Designing a minibinder against a bacterial phosphoesterase

The target, a bacterial phosphoesterase or possibly one domain of it: MDSMKIAVMSDTHGNVRMAVNALKKVERIDRFIHLGDHYQDAMEMGKKIDVPIEAVAGNTDTDSYPLVSREKIIEIDRIKIFITHGDIYKVKQGIDCLLEKAIEENAQVVLFGHTHFPLKQRIGKILFVNPGCVLTNNSHNSFALLNISKGKIKAKLIPL

The starting binder, 80 residues long: QEVVFDDEDADPETRELNDLAYDLFVFIRLVYRKQGNTEKRRRSMKRLFRALQKWFDGDMSYEETLEVFLELLEEAERDQ

Modelled complex:
Amino acid sequence: MDSMKIAVMSDTHGNVRMAVNALKKVERIDRFIHLGDHYQDAMEMGKKIDVPIEAVAGNTDTDSYPLVSREKIIEIDRIKIFITHGDIYKVKQGIDCLLEKAIEENAQVVLFGHTHFPLKQRIGKILFVNPGCVLTNNSHNSFALLNISKGKIKAKLIPL
Amino acid sequence: QEVVFDDEDADPETRELNDLAYDLFVFIRLVYRKQGNTEKRRRSMKRLFRALQKWFDGDMSYEETLEVFLELLEEAERDQ
Repeated sequence: MDSMKIAVMSDTHGNVRMAVNALKKVERIDRFIHLGDHYQDAMEMGKKIDVPIEAVAGNTDTDSYPLVSREKIIEIDRIKIFITHGDIYKVKQGIDCLLEKAIEENAQVVLFGHTHFPLKQRIGKILFVNPGCVLTNNSHNSFALLNISKGKIKAKLIPL
Repeated sequence: QEVVFDDEDADPETRELNDLAYDLFVFIRLVYRKQGNTEKRRRSMKRLFRALQKWFDGDMSYEETLEVFLELLEEAERDQ
């Protein structure tokens, strides 16, 4: 009945070293989720952080599409989590299409990226989390930490 | 076991608006989906989320936000 700590990153765009260094400052992570752009960054990070990884392909990961999903649904401690890069749902124009999908899937948490802007927002029974991005020469880099324990979920947005 | 979400510390008006926004979203979705009116659904959803965002940004009062929600509800009820 232990807590599960999940690091979530998106839009790392090749900045694997910076992303790994940020995660190593966290006392403990149990799983890592990468939301795409670039899927290959997640694979490279996985060799260095030694935890289970989930990843989806983003809009710039076109070479990965035949082999890598654009979206996933996972369940942790009875919490259904919908994972997408977000471009399919036009998230730069708002989260209404994404909310519609989340309701269809009965998801309680939605993890998405693409906008490069961190977000934590509840609407009804659904929590939306965007970890932001990890880019060179950017003062607004961030990632998310999820803590799941006993049917409770908490999310923090962590600046780099 | 009941799932508990991360906005327990939000002020009561914000929690209420988040709940109302969801209920209104579901109702609008049902009304216009049954009728196949994707344009009206899209416009109504945009008004809903823009009002909620303006509340979060401090650009609208609670009463102004509720007025937008009420207008959207009345419109959907008429179109039902």

The site on the target combines a helix, where hydrophobic I95, L99 and I103 lie among acidic D96, E100 and E104, with a neighboring strand and turn running from Q121 to L127. The binder meets it with an N-terminal loop and two helices. All structures and binding effects here are predicted by computation, and none is an experimental finding. Each variant is compared with the baseline, the best design up to that point. Edits always refer to the binder.

What does D6A do in the binder's N-terminal loop?

Result: The modelled interface is about as good as before, and the baseline stays. D6 rests against the target's K154, whereas alanine finds no lasting partner. The binder's F5 also loses touch with target R122. Neither contact appears to contribute much.

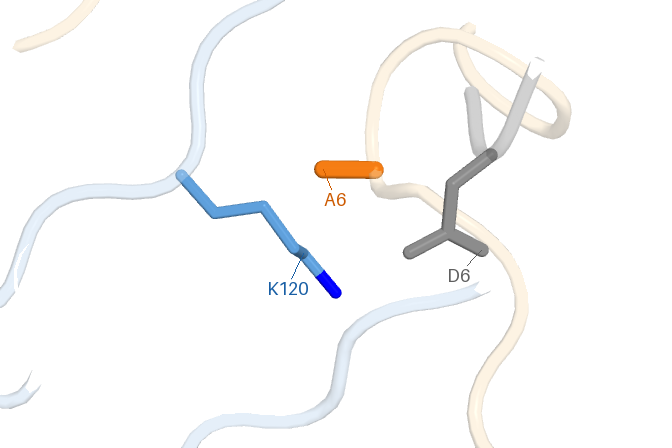
D6A near target K120, with the old binder overlaid on the new pose; in close-ups the old side chain is gray, the new one orange and target residues blue. Each close-up shows one of several predicted models, with close polar atoms joined by dashes; the text goes by what most predictions agree on, which may be fewer bonds.

What happens with Q1D + N18I, at the start of the chain and in helix 1?

Result: The calculation strongly disfavors the pair. Q1 only grazes target R78, but N18 lies against target R122 and hydrogen bonds to its backbone, while its own backbone bonds to that of G124. The variant has no reliable pose to inspect. Position 18 has more to lose, though this pair cannot separate the effects.

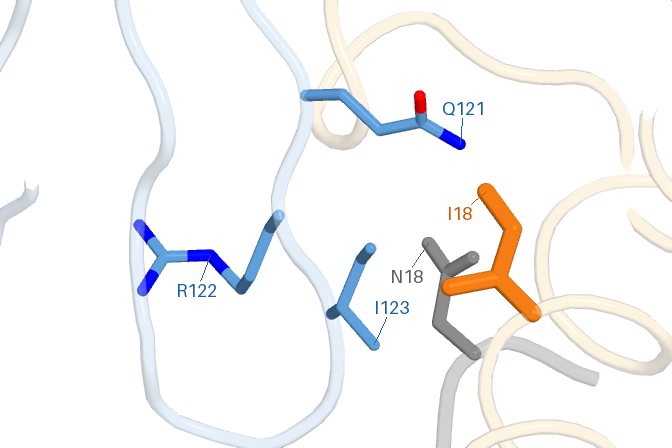
N18I with target Q121, R122 and I123.

How does F5A, in the loop, fare?

Result: The modelled interface improves, and F5A enters the baseline. Phenylalanine lies across the target's R122, K125, L127 and I153, while alanine touches only R122. The binder's V4 also gives up backbone hydrogen bonds to target G151 and I153. These losses do not explain the gain, but they suggest the loop needs no bulky anchor here.

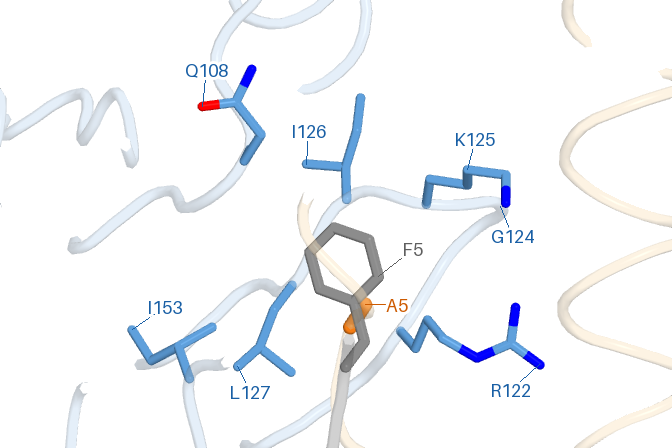
F5A with target R122, K125, L127, I153 and nearby residues.

What does N18I do alone?

Result: It is predicted to impair binding severely, and again no dependable pose emerges. Isoleucine cannot make the side-chain hydrogen bond that N18 offers to the backbone of target R122. Placing a branched, nonpolar group against that polar edge is a likely cause, and this edit could account for the earlier pair's result.

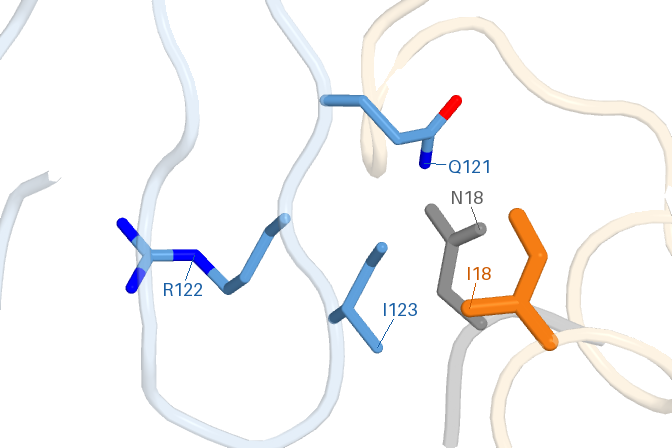
N18I with target Q121, R122 and I123.

What comes of E8D + F49V, in the loop and helix 2?

Result: The modelled interface improves greatly, and both edits are carried forward. Shortening E8 removes its salt bridge to target K154. F49 touches the target's I95, D96, L99 and I123, while valine keeps only I95 and D96.

Other binder residues find new partners: Y22 reaches target I126, L52 meets I123, and M45 moves from D96 to E100, although R33 loses a salt bridge to E104. A smaller residue at 49 may let the helices settle better, but neither edit is tested alone.

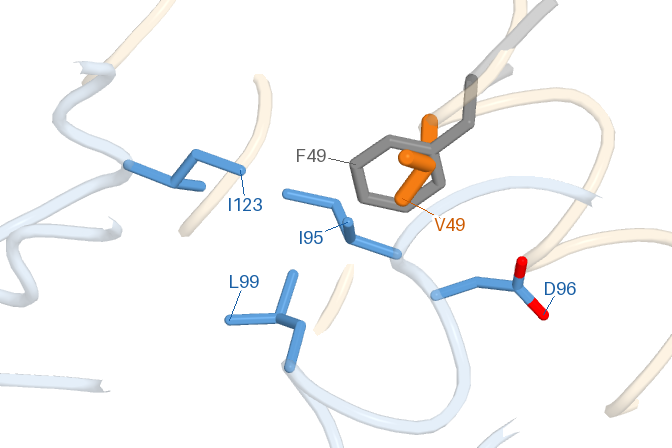
F49V with target I95, D96, L99 and I123.

What about E2R + L52M, also in the loop and helix 2?

Result: This variant is heavily disfavored by the calculation. E2 only brushes target G151, and arginine has no stable partner. L52 sits against target I123, whereas methionine merely skims Q121. The binder's F25 and R29 also lose packing against target D96 and E100, respectively. Leucine's compact, branched shape may suit I123 better, though the added positive charge could contribute too.

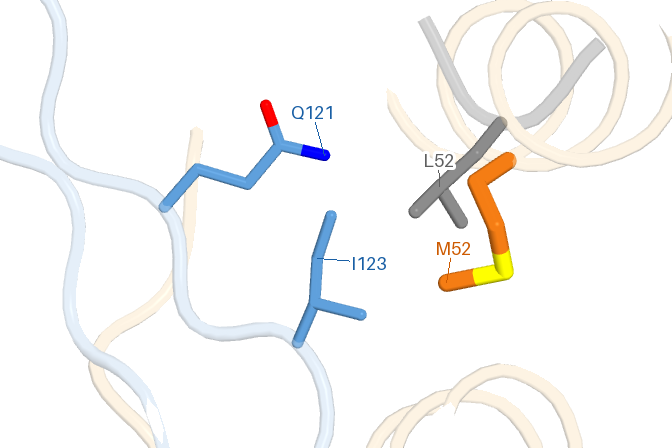
L52M with target Q121 and I123.

How does D19T, in helix 1, affect the design?

Result: The modelled interface deteriorates, so D19 stays. Aspartate forms a salt bridge with target R122, and neutral threonine makes no persistent contact. The binder's Y22 also slips off target I126. The charge pair probably helps hold this end of the helix against the strand.

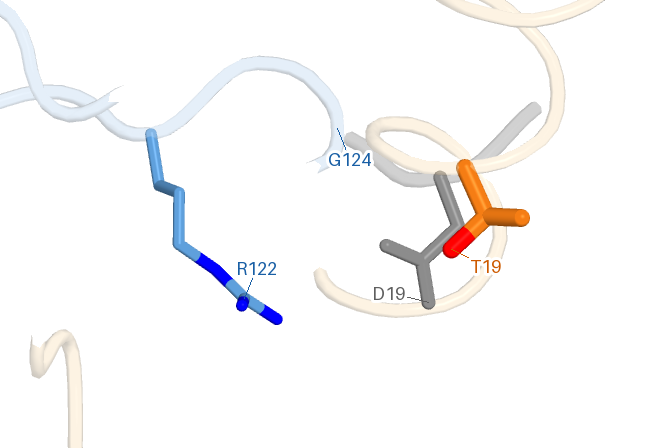
D19T with target R122 and G124.

What follows from F25V + R29E, one turn apart in helix 1?

Result: The pair is predicted to impair binding sharply. F25 spans the target's D96, L99, E100 and I103, while valine reaches only I103. R29 forms salt bridges with target E100 and E104, but glutamate puts a negative charge beside E100. The binder's Y22 also leaves target I103, I123 and I126, and new loop contacts with R122 and K125 do not compensate. Lost packing and charge repulsion are both plausible causes.

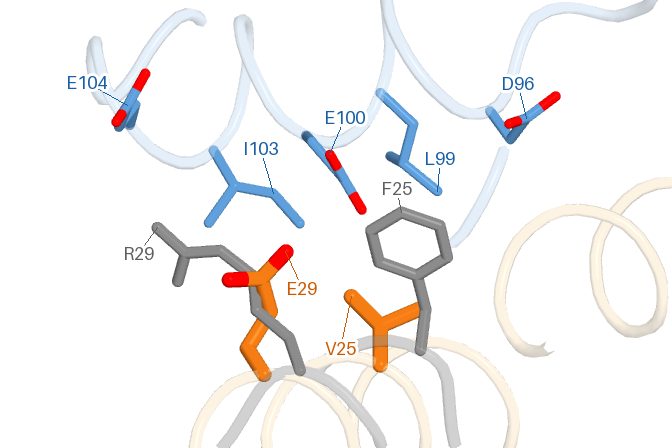
F25V + R29E with target D96, L99, E100, I103 and E104.

What is the effect of Q1L + V4L in the loop?

Result: The calculation has no real preference, and the baseline is kept. L1 loses glutamine's faint contact with target R78. V4 leans on target K152, while L4 only grazes K154 and A155. The extra hydrophobic surface seems to find no pocket to fill.

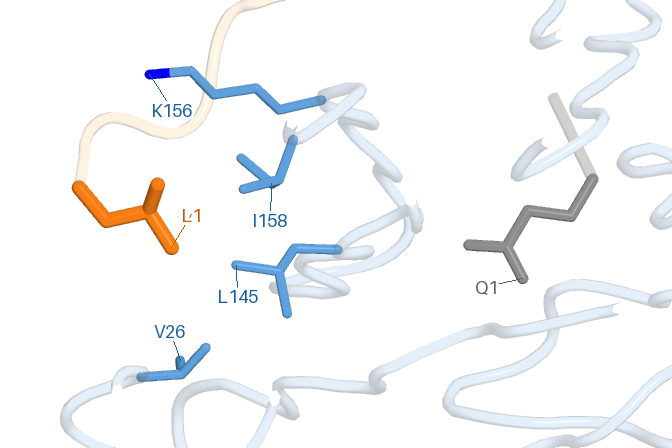
Q1L with target V26, L145, K156 and I158, the old binder overlaid on the new pose.

How does helix 1 take D19E + F25L?

Result: The modelled interface deteriorates badly. Glutamate keeps the charge of D19 yet loses the salt bridge to target R122, so side-chain length may matter. Of phenylalanine's partners on the target helix, leucine retains only L99. The binder's R29 loses its salt bridge to target E100, and Y22 trades I123 for K125. Either edit could be behind this shift.

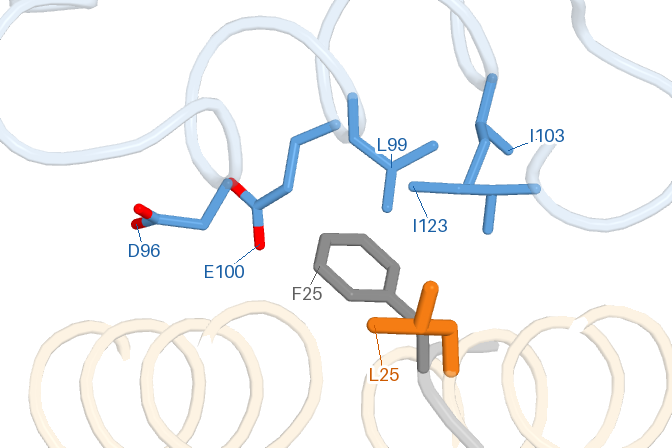
F25L with target D96, L99, E100, I103 and I123.

What does E2D + Y22E bring, in the loop and helix 1?

Result: The calculation disfavors it. Position 2 barely reaches target G151 with either acid. Y22 nestles among the target's I103, I123, G124 and I126, whereas glutamate touches only K125, and the binder's D19 loses its salt bridge to R122. A charged side chain is probably a poor match for this cluster of isoleucines.

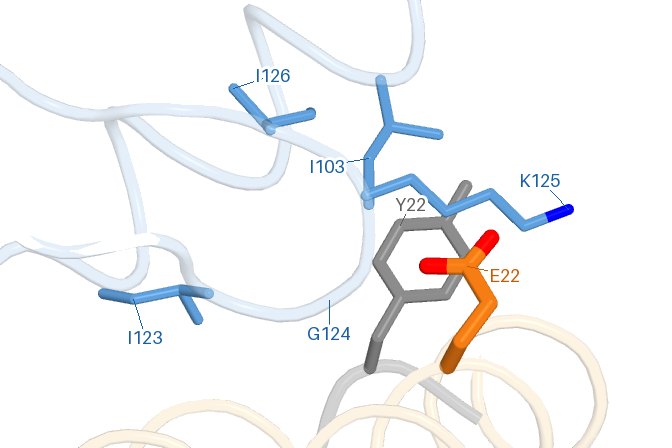
Y22E with target I103, I123, G124, K125 and I126.

What happens when F25L + R42L changes both helices?

Result: A large loss of binding is predicted, with no trustworthy pose. R42 has no regular target partner in the baseline, while F25 covers the target helix from D96 to I103. Both variants containing F25L fare very poorly, which points toward the missing ring, though each carries a second edit.

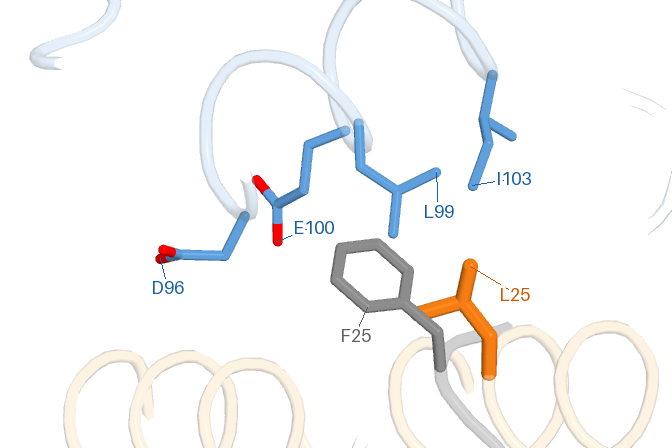
F25L with target D96, L99, E100 and I103.

How does V4P + N18S, in the loop and helix 1, compare?

Result: The pair is predicted to improve binding and joins the baseline. Proline gives up valine's contact with target K152 and only brushes I153. Serine keeps the hydrogen bond to the backbone of target R122 and adds one to the backbone of G124, while the bond between the two main chains persists. A small hydroxyl appears to fit this turn well, although proline may also help by stiffening the loop.

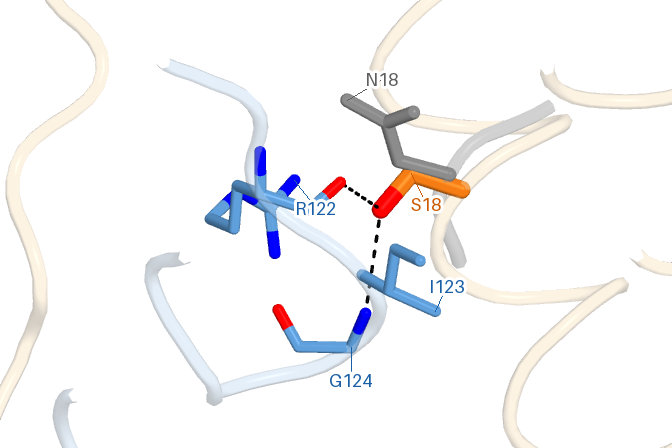
N18S with target R122, I123 and G124.

What does the charge reversal K46E do in helix 2?

Result: It is disfavored by the calculation. K46 lies against target D96 and forms a salt bridge with it, while glutamate hardly reaches that residue. Replacing attraction with like charges is the probable cause.

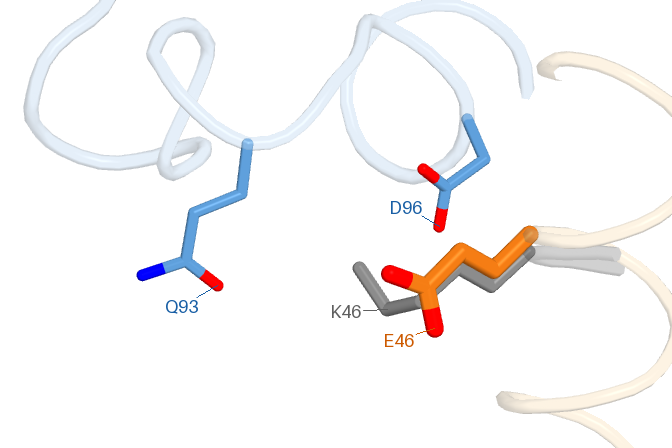
K46E with target Q93 and D96.

And V49Y, one turn further along?

Result: The modelled interface deteriorates markedly. Tyrosine keeps valine's contacts with target I95 and D96 and adds G94. However, the binder's S18 loses its hydrogen bond to target R122, and F25 loses D96. The ring may push the binder out of register, consistent with the earlier gain when phenylalanine left this position.

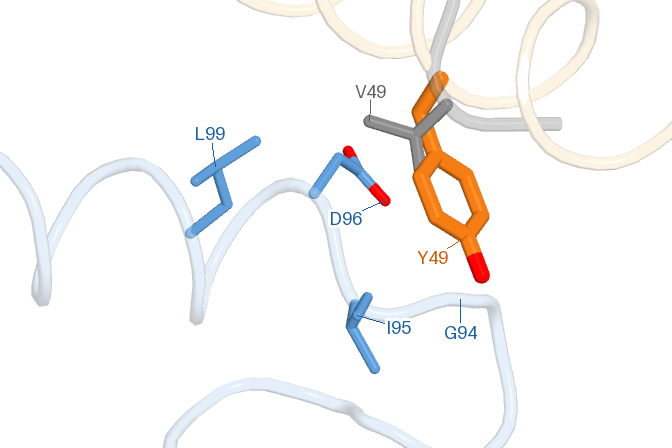
V49Y with target G94, I95, D96 and L99.

What comes of P4N + Y22M, in the loop and helix 1?

Result: These edits are predicted to impair binding. Asparagine, like proline, only skims the target around I153. Methionine touches the same target residues as tyrosine: I103, I123, G124 and I126. The contacts therefore leave the decline unexplained, though both edits replace a rigid residue with a more flexible one.

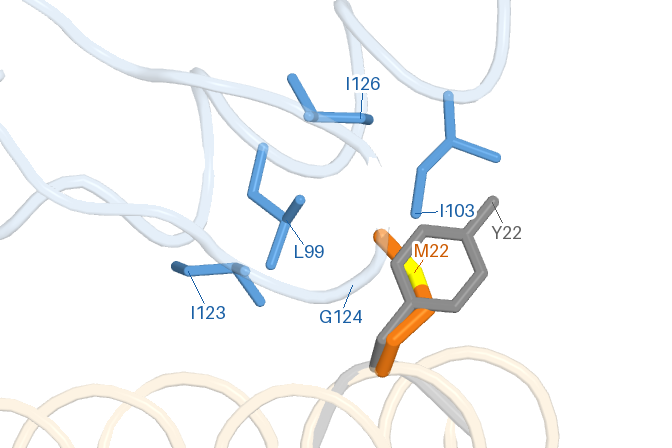
Y22M with target L99, I103, I123, G124 and I126.

How does S18D + F56Q, with one edit in each helix, turn out?

Result: The calculation weighs heavily against it. Aspartate keeps the main-chain bond to target G124 but loses serine's hydrogen bonds to the R122 and G124 backbone, perhaps because a carboxylate cannot donate them. Glutamine stays against target Q121, as F56 does, and adds a hydrogen bond. The loss at 18 is the more visible one, but removing the ring at 56 may also matter.

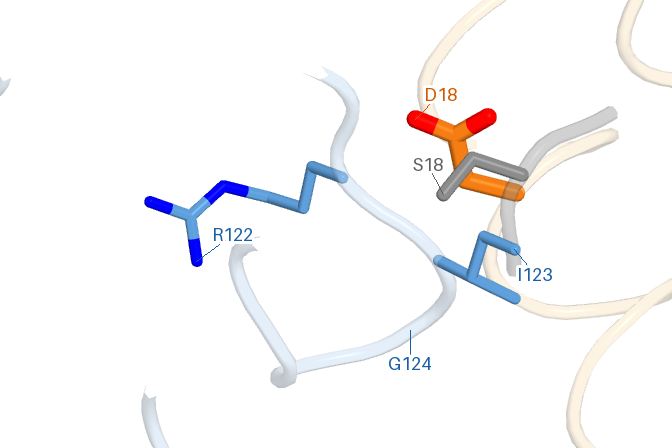
S18D with target R122, I123 and G124.

What about R15K + R50K, in helices 1 and 2?

Result: Predicted binding is essentially unchanged, so the baseline stands. Either residue at 15 only grazes target R122, and neither at 50 has a lasting partner. The binder's D7 loses contact with R122 at no evident cost. These peripheral positions seem to accept either basic side chain.

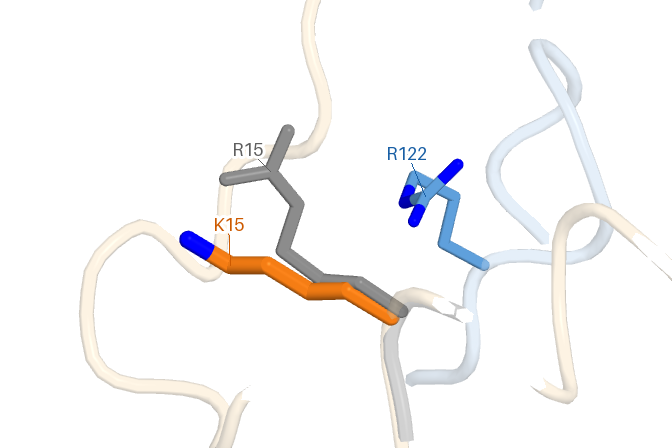
R15K with target R122.

What is the effect of F25M + M45F, which swaps residues between the helices?

Result: The modelled interface deteriorates greatly. M25 keeps the target's L99, E100 and I103 but loses D96, while F45 touches E100 as methionine does. Further away, the binder's S18 loses its side-chain hydrogen bonds to target R122 and G124. Moving the ring preserves composition but apparently not fit, and the two effects cannot be separated.

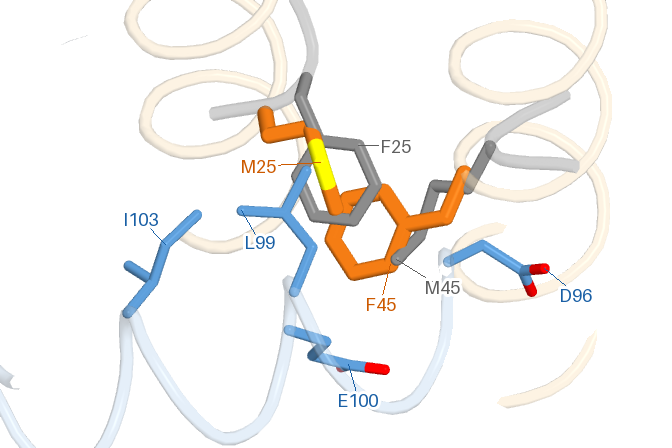
F25M + M45F with target D96, L99, E100 and I103.

The best design overall carries V4P + F5A + E8D + N18S + F49V. The calculation favors it greatly over the start and predicts its interface with confidence.

Its sequence: QEVPADDDDADPETRELSDLAYDLFVFIRLVYRKQGNTEKRRRSMKRLVRALQKWFDGDMSYEETLEVFLELLEEAERDQ

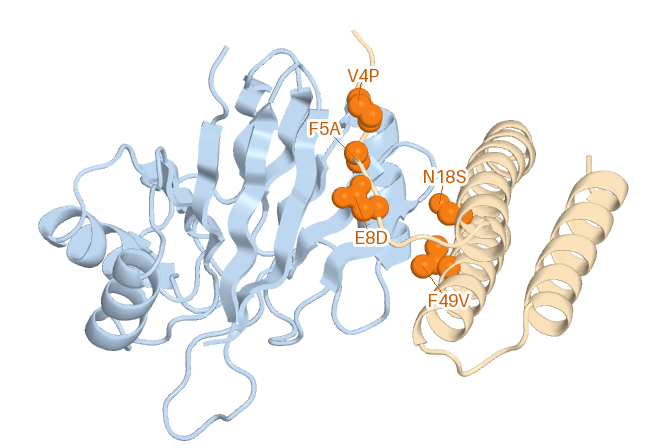
The final complex, with the target pale blue, the binder pale orange and side chains that differ from the start as orange spheres.

For this target, the predictions favor a hydrophobic center with polar anchors on either side. At the center, the binder's Y22 and F25 cover target L99, I103, I123 and I126, supported by L52 against I123 and a small valine at 49 against I95. Along the target's strand and turn, they favor a small hydrogen-bond donor at 18 for the R122 and G124 backbone, and aspartate at 19 for the R122 side chain. Facing the acidic helix, they favor positive residues: K46 for D96, and R29 for E100 and E104, with the untested R41 also pairing with E100.

The predictions disfavor isoleucine at 18, threonine at 19, glutamate at 46 and tyrosine at 49. Variants that replace the rings at 22 or 25, or put an acid at 18 or 29, also fare worse, though always alongside another edit. The N-terminal loop tolerates several changes, and at position 5 the calculation prefers alanine to a large ring.